Tuning a nanobody against a cupin domain

The target is an (S)-ureidoglycine aminohydrolase cupin domain-containing protein from Alphaproteobacteria.

Target sequence: MNKGLITNFSKNAPVRQVVDDTKNNISGDPLFGRWLHFEDRSGVIRSGVWEANKSVFLDVMDGIVEFCQIIEGEVTIKSLDDGTVQTMKVGDAFVMENGSRMEWTVDNYVKKTFVIVRIAENRD

Starting nanobody, numbered sequentially: QVQLQESGGGLVQPGGSLRLSCAASGSGISDYTFGWYRQPPGKQREWVATISSKDRTKYADSVKGRFAISRDNAKNTVYLQMNDLKPEDTAVYYCNADDTFFYSWGQGTQVTVSS

Backbone model:
């Protein structure tokens, strides 16, 4: 039993992974980085820190919901579902719901904390 | 879930070559991003190379021009060709597979470069 455990992202950082989580890089040659601080034993929750350099890419929430909070830099996100466009800056927090299709534009740099939750089909 | 097993490590003299293999089982690998990482003696694990599901490759500066990552989806295997090896390349080398839902590491293979 793991009662009372706290995973502090500021301590004992995991290896920085270079990742390519997107299927469709639209422009740039991004070097996406991720520190995966927490993954639950059942594979339902992942949490950590993620970063990107200058890039434009498609991000699709397929079977997941993702919470993000920007901790450095900024990103502009366009919803491909309704065309809304928002620029997310340090301190902004947002949720991308299952089925969302987003275009991310990183003009310079962005870093965020995230929580990804896998959803069960029958919970829709 | 994908399970990973590295092989091909060993003792080699400086300037030599080795080819590491990362055999995957449990599922096909076409949707996965793969990476090679290494842990030098007394140091933290560090990134070496990545190959995306679309065969885009990226390398750490310390290995550019000497190492090449590749994949063979039909054989469920990812490779790291290491040329012009140097003593600082001495490490345990780990294969990593990742997609949106699943994340796996291999057990590692020792590479030792010494005269």
């Amino acid at each position: 039993m793991n009662k009372g455990l706290i995973t502090n992202f500021s301590k004992n950082a995991p290896v920085r992974q270079v990742v390519d989580d997107t299927k469709n890089n639209i422009s740039g040659d991004p070097l996406f980085g991720r520190w995966l601080h927490f993954e639950d034993r059942s594979g339902v929750i992942r949490s950590g820190v993620w970063e990107a350099n200058k890039s434009v890419f498609l991000d699709v929430m397929d079977g997941i919901v993702e919470f993000c909070q920007i901790i450095e830099g900024e990103v502009t996100i366009k919803s491909l579902d309704d065309g809304t466009v928002q620029t997310m800056k340090v301190g902004d927090a947002f949720v991308m719901e299952n089925g969302s299709r987003m275009e991310w534009t990183v003009d310079n740099y962005v870093k965020k904390t995230f929580v990804i939750v896998r959803i069960a089909e029958n919970r829709d | 879930q994908v399970q990973l097993q590295e092989s091909g490590g060993g003792l080699v003299q400086p300037g030599g070559s080795l080819r590491l293999s990362c055999a995957a089982s449990g599922s096909g690998i076409s949707d996965y991003t793969f990476g090679w990482y290494r842990q030098p003696p007394g140091k933290q694990r560090e990134w070496v190379a990545t190959i995306s599901s679309k065969d885009r490759t990226k390398y750490a500066d310390s290995v550019k021009g000497r190492f090449a990552i590749s994949r063979d989806n039909a054989k469920n295997t990812v490779y790291l060709q290491m040329n012009d090896l140097k003593p600082e390349d001495t490490a345990v080398y780990y294969c990593n597979a990742d997609d949106t839902f699943f994340y796996s590491w291999g057990q590692g293979t020792q590479v030792t470069v010494s005269s």

All structures and mutation effects here come from a model's predictions, not from measurements.

The first trial pairs K58E in the nanobody's CDR2 with Y103D in CDR3. K58 forms a salt bridge with target D29 and touches L31, while Y103 rests against target L36. The double mutant is more likely to bind, by the model, and becomes the reference, the design that new mutations build on. E58 retains only L31. D103 keeps L36 and adds a salt bridge to R34 and hydrogen bonds to Q17 and E39, the latter through its own backbone. That polar network may explain the gain, though neither mutation is tested alone.

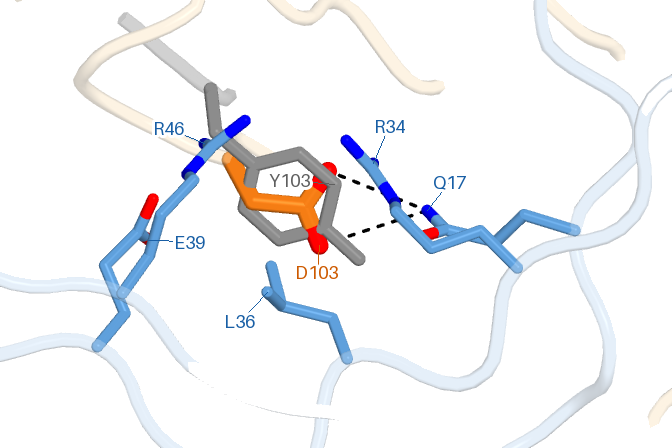
Y103D among target Q17, R34, L36 and E39, with the old side chain gray, the new one orange and target residues blue. Each close-up shows one of several predicted models, with close polar atoms joined by dashes; the discussion ignores those that don't recur across predictions.

Next, D31E lengthens a CDR1 residue whose backbone hydrogen-bonds to target K23. Predicted binding holds steady, and the reference stays. E31 has no consistent contact, so that bond probably matters little.

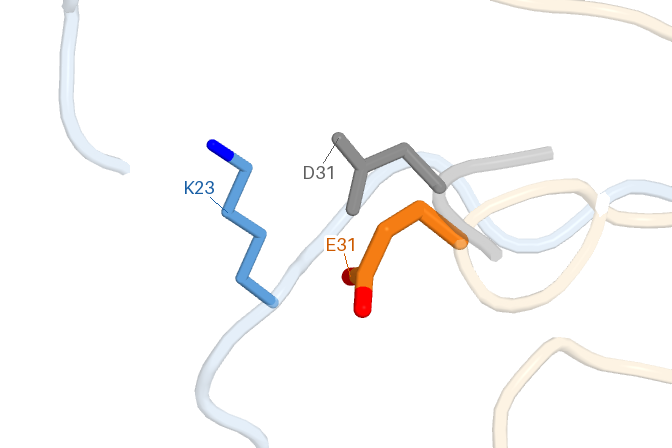
D31E beside target K23.

S53T adds a methyl group to a CDR2 serine that grazes target K23. The model sees little difference. T53 hydrogen-bonds to target D20, but too little seems to come of it to change the reference.

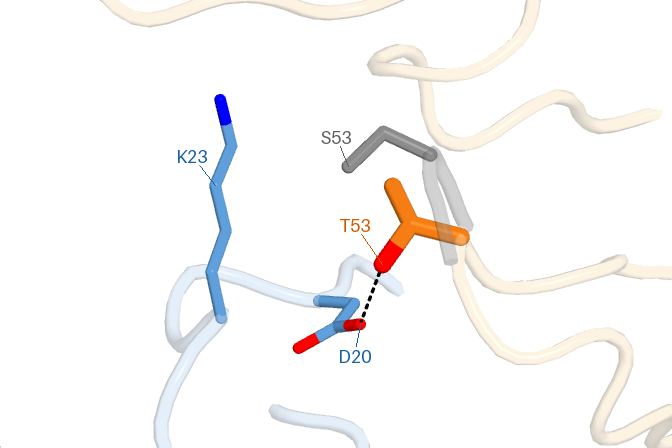
S53T with target D20 and K23.

In CDR3, F102 lies against the target loop at S42 and G43. F102H leaves the design about as likely to bind, by the model, and is set aside. Histidine only brushes this loop and its neighbors, suggesting that a snug fit here is optional.

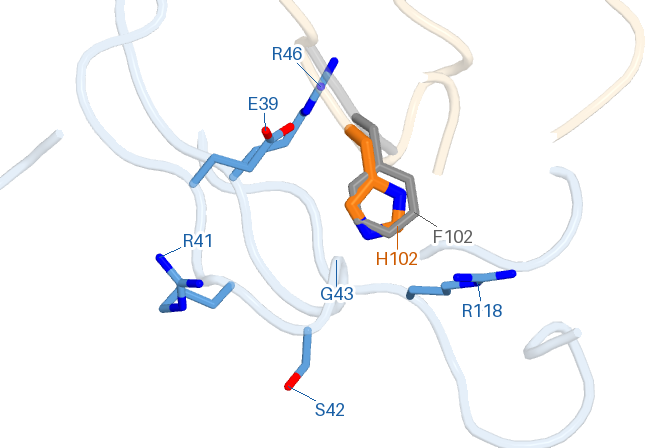
F102H near target E39, S42, G43, R46 and R118.

T50S removes a methyl from a CDR2 threonine that leans on target V18 and hydrogen-bonds to its backbone. This is predicted to diminish binding sharply. Serine hardly reaches V18. The methyl may help hold the hydroxyl or the surrounding side chains in place, though the contacts alone don't explain so large a drop.

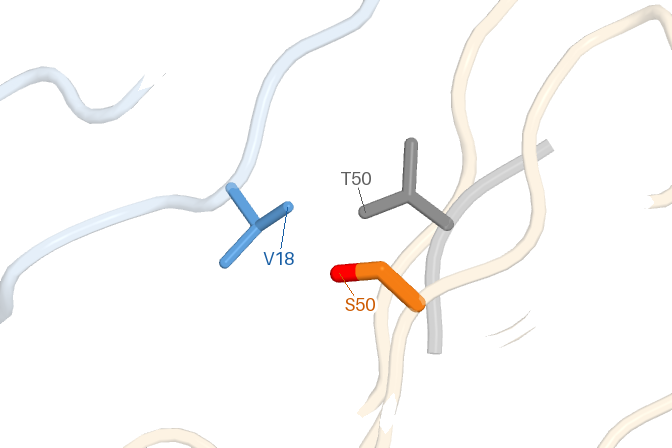
T50S next to target V18.

The next trial combines S52R, at a CDR2 serine touching target D20, with D103E, which lengthens the aspartate between target Q17, R34, L36 and E39. The result is far less likely to bind, by the model. R52 gains a salt bridge to D29 and hydrogen bonds to the D29 and P30 backbone. E103 loses the backbone bond to E39 and brings its charge near that glutamate, while nanobody T50 slips off V18. Repulsion or the arginine's bulk could be responsible.

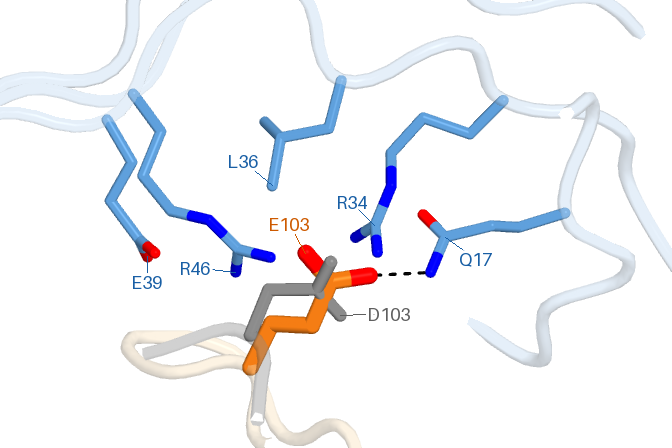
D103E among target Q17, R34, L36 and E39.

F101I replaces a CDR3 ring that contacts target I64 and R118. It is predicted to boost binding and joins the reference. Isoleucine keeps R118 and trades I64 for G43, even as nanobody T50 eases away from V18. Its compact, branched shape plausibly fits better against the glycine-containing loop.

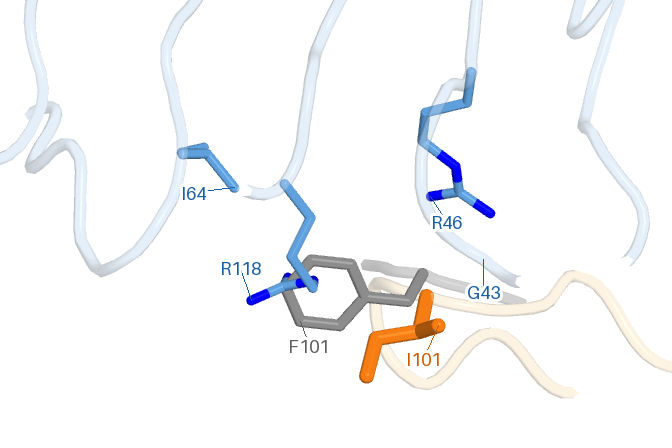
F101I with target G43, I64 and R118.

R56 in CDR2 forms salt bridges with target D20 and D29 and hydrogen-bonds to the P30 backbone. R56K has no clear effect on predicted binding, so arginine stays. Lysine merely skims P30, which suggests those particular bridges are dispensable, at least while a positive charge remains nearby.

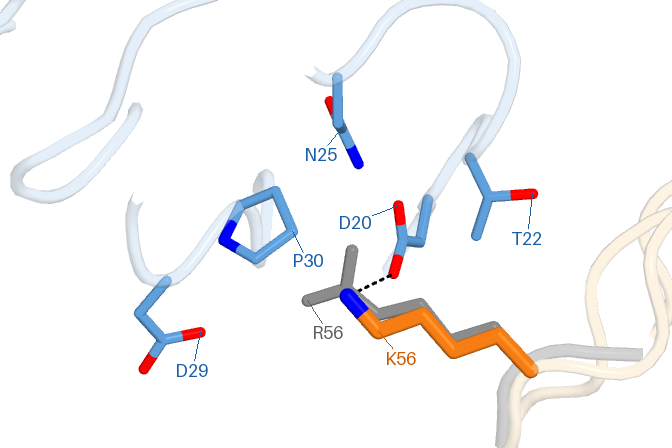
R56K near target D20, D29 and P30.

R56Q removes that charge, and comes with K54R at a CDR2 lysine in light contact with target K23. By the model, the pair is much less likely to bind. The nanobody can no longer be placed reliably, so there are no new contacts to read. Losing a positive charge beside the target's aspartates is a plausible cause, but it isn't isolated.

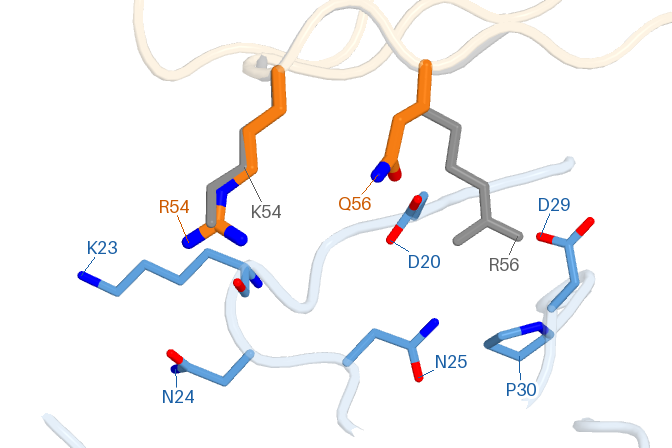
R56Q and K54R laid onto the earlier design's pose, near target D20, K23, D29 and P30.

Two CDR3 mutations follow, N96T and T100Y. N96 hydrogen-bonds to target Q17, and T100 sits loosely by R46 and R118. Together they are predicted to diminish binding. T96 loses Q17, while Y100 reaches D21, I64 and D59. Meanwhile, nanobody I101, F102 and D103 lose their contacts with G43, S42 and E39, respectively. The tyrosine may pull CDR3 away from that loop, or the missing Q17 bond may be the cost.

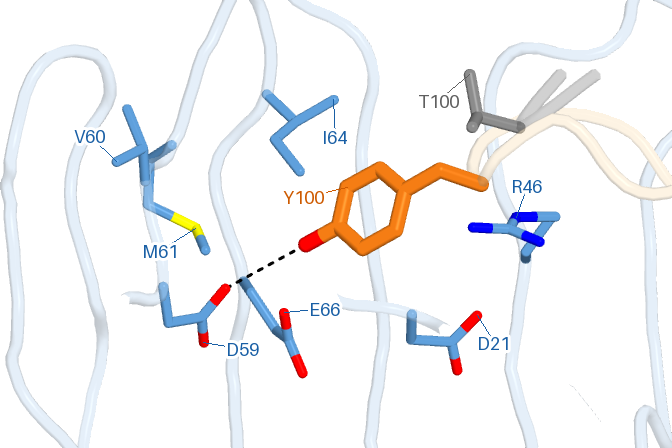
T100Y with target D21, R46, D59 and I64.

I101M is then tried with D103E, changing the residue against target G43 and R118 and the aspartate beside R34 and E39. This design is less likely to bind, by the model. M101 shifts from G43 to V44, and nanobody N96 lets go of Q17. E103 again puts its charge near E39 and loses the backbone bond. Both trials containing D103E do poorly, which casts suspicion on it without isolating it.

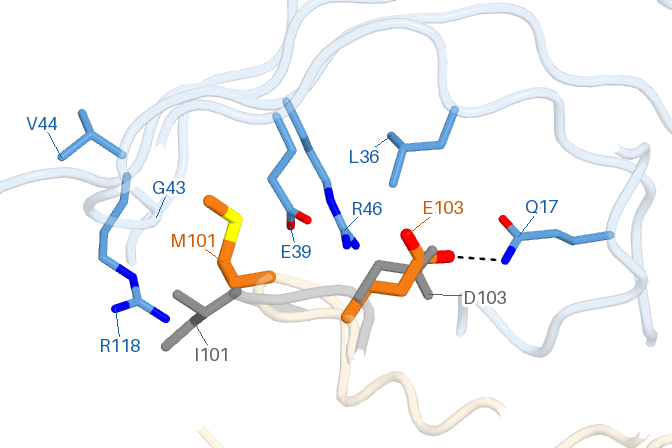
D103E and I101M with target Q17, E39, G43, V44 and R118.

D98 in CDR3 makes salt bridges to target R34 and R46. Neutralizing it with D98Q is predicted to diminish binding. Glutamine touches V19 instead, and CDR3 loses contacts with E39, S42 and G43. A negative charge between the arginines appears to anchor the loop.

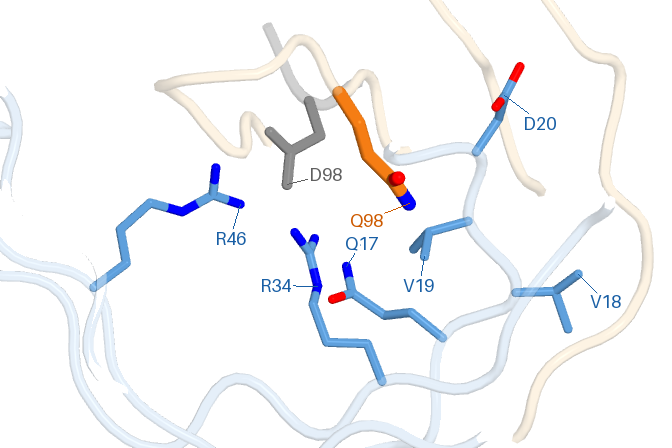
D98Q among target V19, R34 and R46.

I101L moves the branch point of the side chain that meets target G43 and R118. The model finds the leucine version less likely to bind. L101 only grazes R46, I64 and R118, and its neighbors give up contacts with S42 and E39. Since the two residues are isomers, shape is the likely difference.

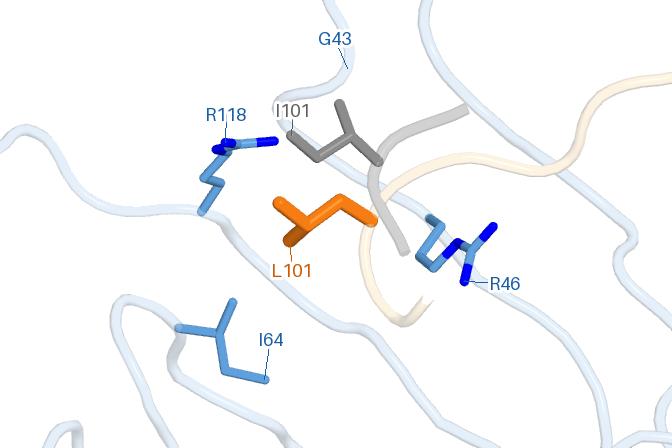
I101L near target G43, R46, I64 and R118.

K54R returns with E58Q. The lysine brushes target K23, and the glutamate touches L31 close to the like-charged D29. Predicted binding is essentially unchanged, and neither is kept. R54 hydrogen-bonds to T22 and lies along K23, while Q58 retains L31. With K54R tolerated here, R56Q looks the likelier cause of the earlier loss of the pose.

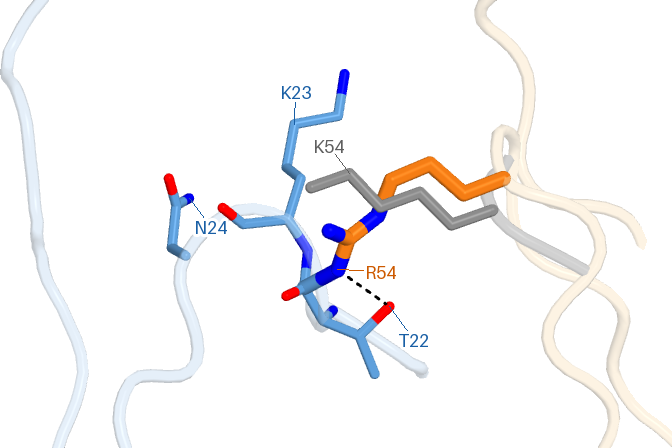
K54R beside target T22 and K23.

E58N puts a shorter, neutral side chain at that same spot by target L31 and D29. The mutation is predicted to boost binding and enters the reference. N58 keeps L31 and hydrogen-bonds to D20. Nanobody T100 gains a backbone bond to R118, though T50 loses its bond to V18. Glutamine also removed the charge, without a gain, so asparagine's fit to D20 probably matters more than neutrality alone.

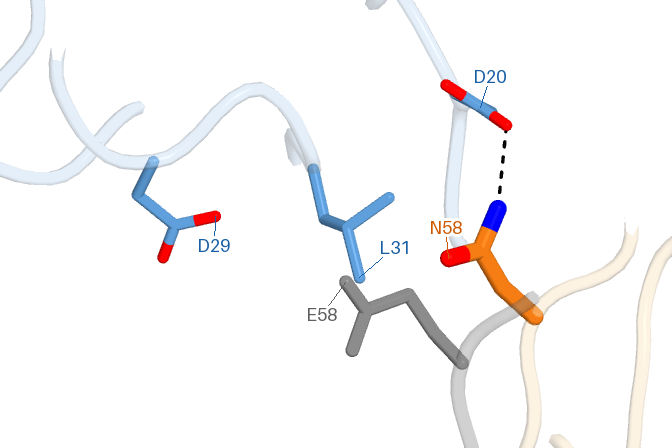
E58N with target D20, D29 and L31.

F102L swaps out the ring that now lies along target R41, S42 and G43. The design is about as likely to bind, by the model, so phenylalanine remains. Leucine settles against E39 and G43, another sign that this position is forgiving.

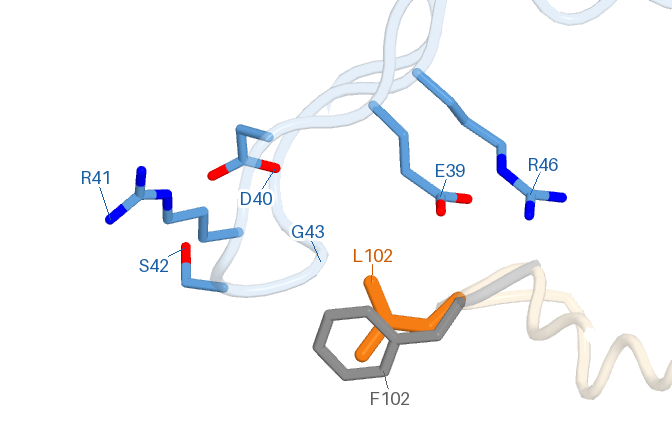
F102L along target E39, R41, S42 and G43.

D98P puts a rigid, uncharged residue in place of the aspartate bridging target R34 and R46. A drop in binding is predicted. Proline leaves only a backbone hydrogen bond to R46, and nanobody I101 loses G43 and R118. As with glutamine, removing the charge seems to unseat CDR3, and proline's stiffness may add to the problem.

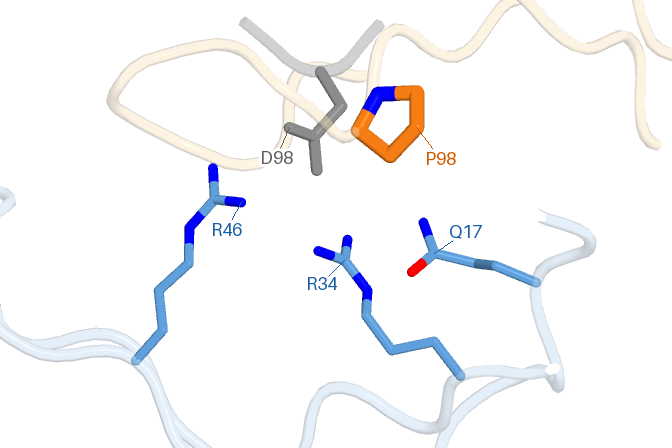
D98P near target R34 and R46.

D103N keeps the size but removes the charge of the residue contacting target Q17, R34, L36 and E39. It neither boosts nor diminishes predicted binding appreciably, and the reference stands. Asparagine preserves everything except the R34 salt bridge, suggesting that length and hydrogen bonding count for more here than charge.

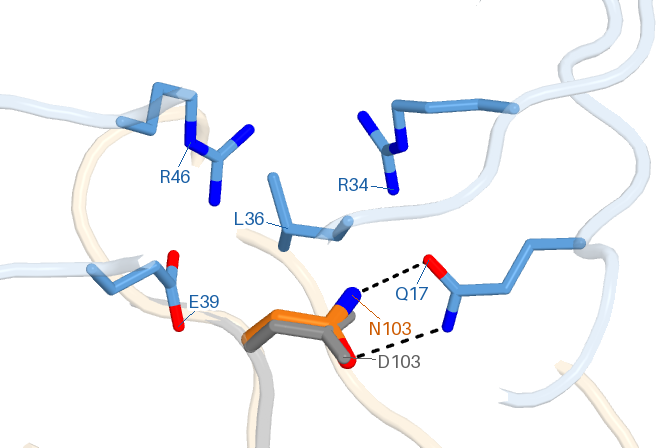
D103N among target Q17, R34, L36 and E39.

The best design carries K58N, F101I and Y103D. By the model, it is far more likely to bind than the starting nanobody, and its interface is confidently predicted.

Final sequence: QVQLQESGGGLVQPGGSLRLSCAASGSGISDYTFGWYRQPPGKQREWVATISSKDRTNYADSVKGRFAISRDNAKNTVYLQMNDLKPEDTAVYYCNADDTIFDSWGQGTQVTVSS

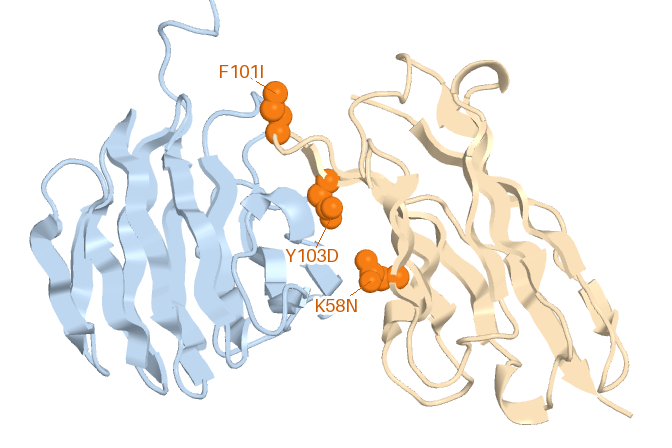
The final complex, with the target pale blue, the nanobody pale orange and side chains that differ from the start as orange spheres.

For this target, the predictions favor a CDR3 with aspartate at 98 to meet target R34 and R46, and isoleucine at 101 against G43 and R118. Position 103 suits a short polar residue, aspartate or asparagine, that can bond to Q17 beside L36. Position 102 accepts phenylalanine, histidine or leucine. In CDR2, the model prefers asparagine at 58 for target D20 and L31, threonine at 50, and probably a positive residue at 56. Framework residues Y37, R45, W47 and W105, never varied here, cover target V15, Q17 and V18 with large side chains.

The predictions argue against serine at 50, leucine at 101, and glutamine or proline at 98. Glutamate at 103, glutamine at 56, arginine at 52, threonine at 96, tyrosine at 100 and methionine at 101 are also suspect, though each appears only in combination. Extra contacts are no guarantee of better predicted binding, especially when CDR3 loses its hold on the target's E39 to G43 stretch.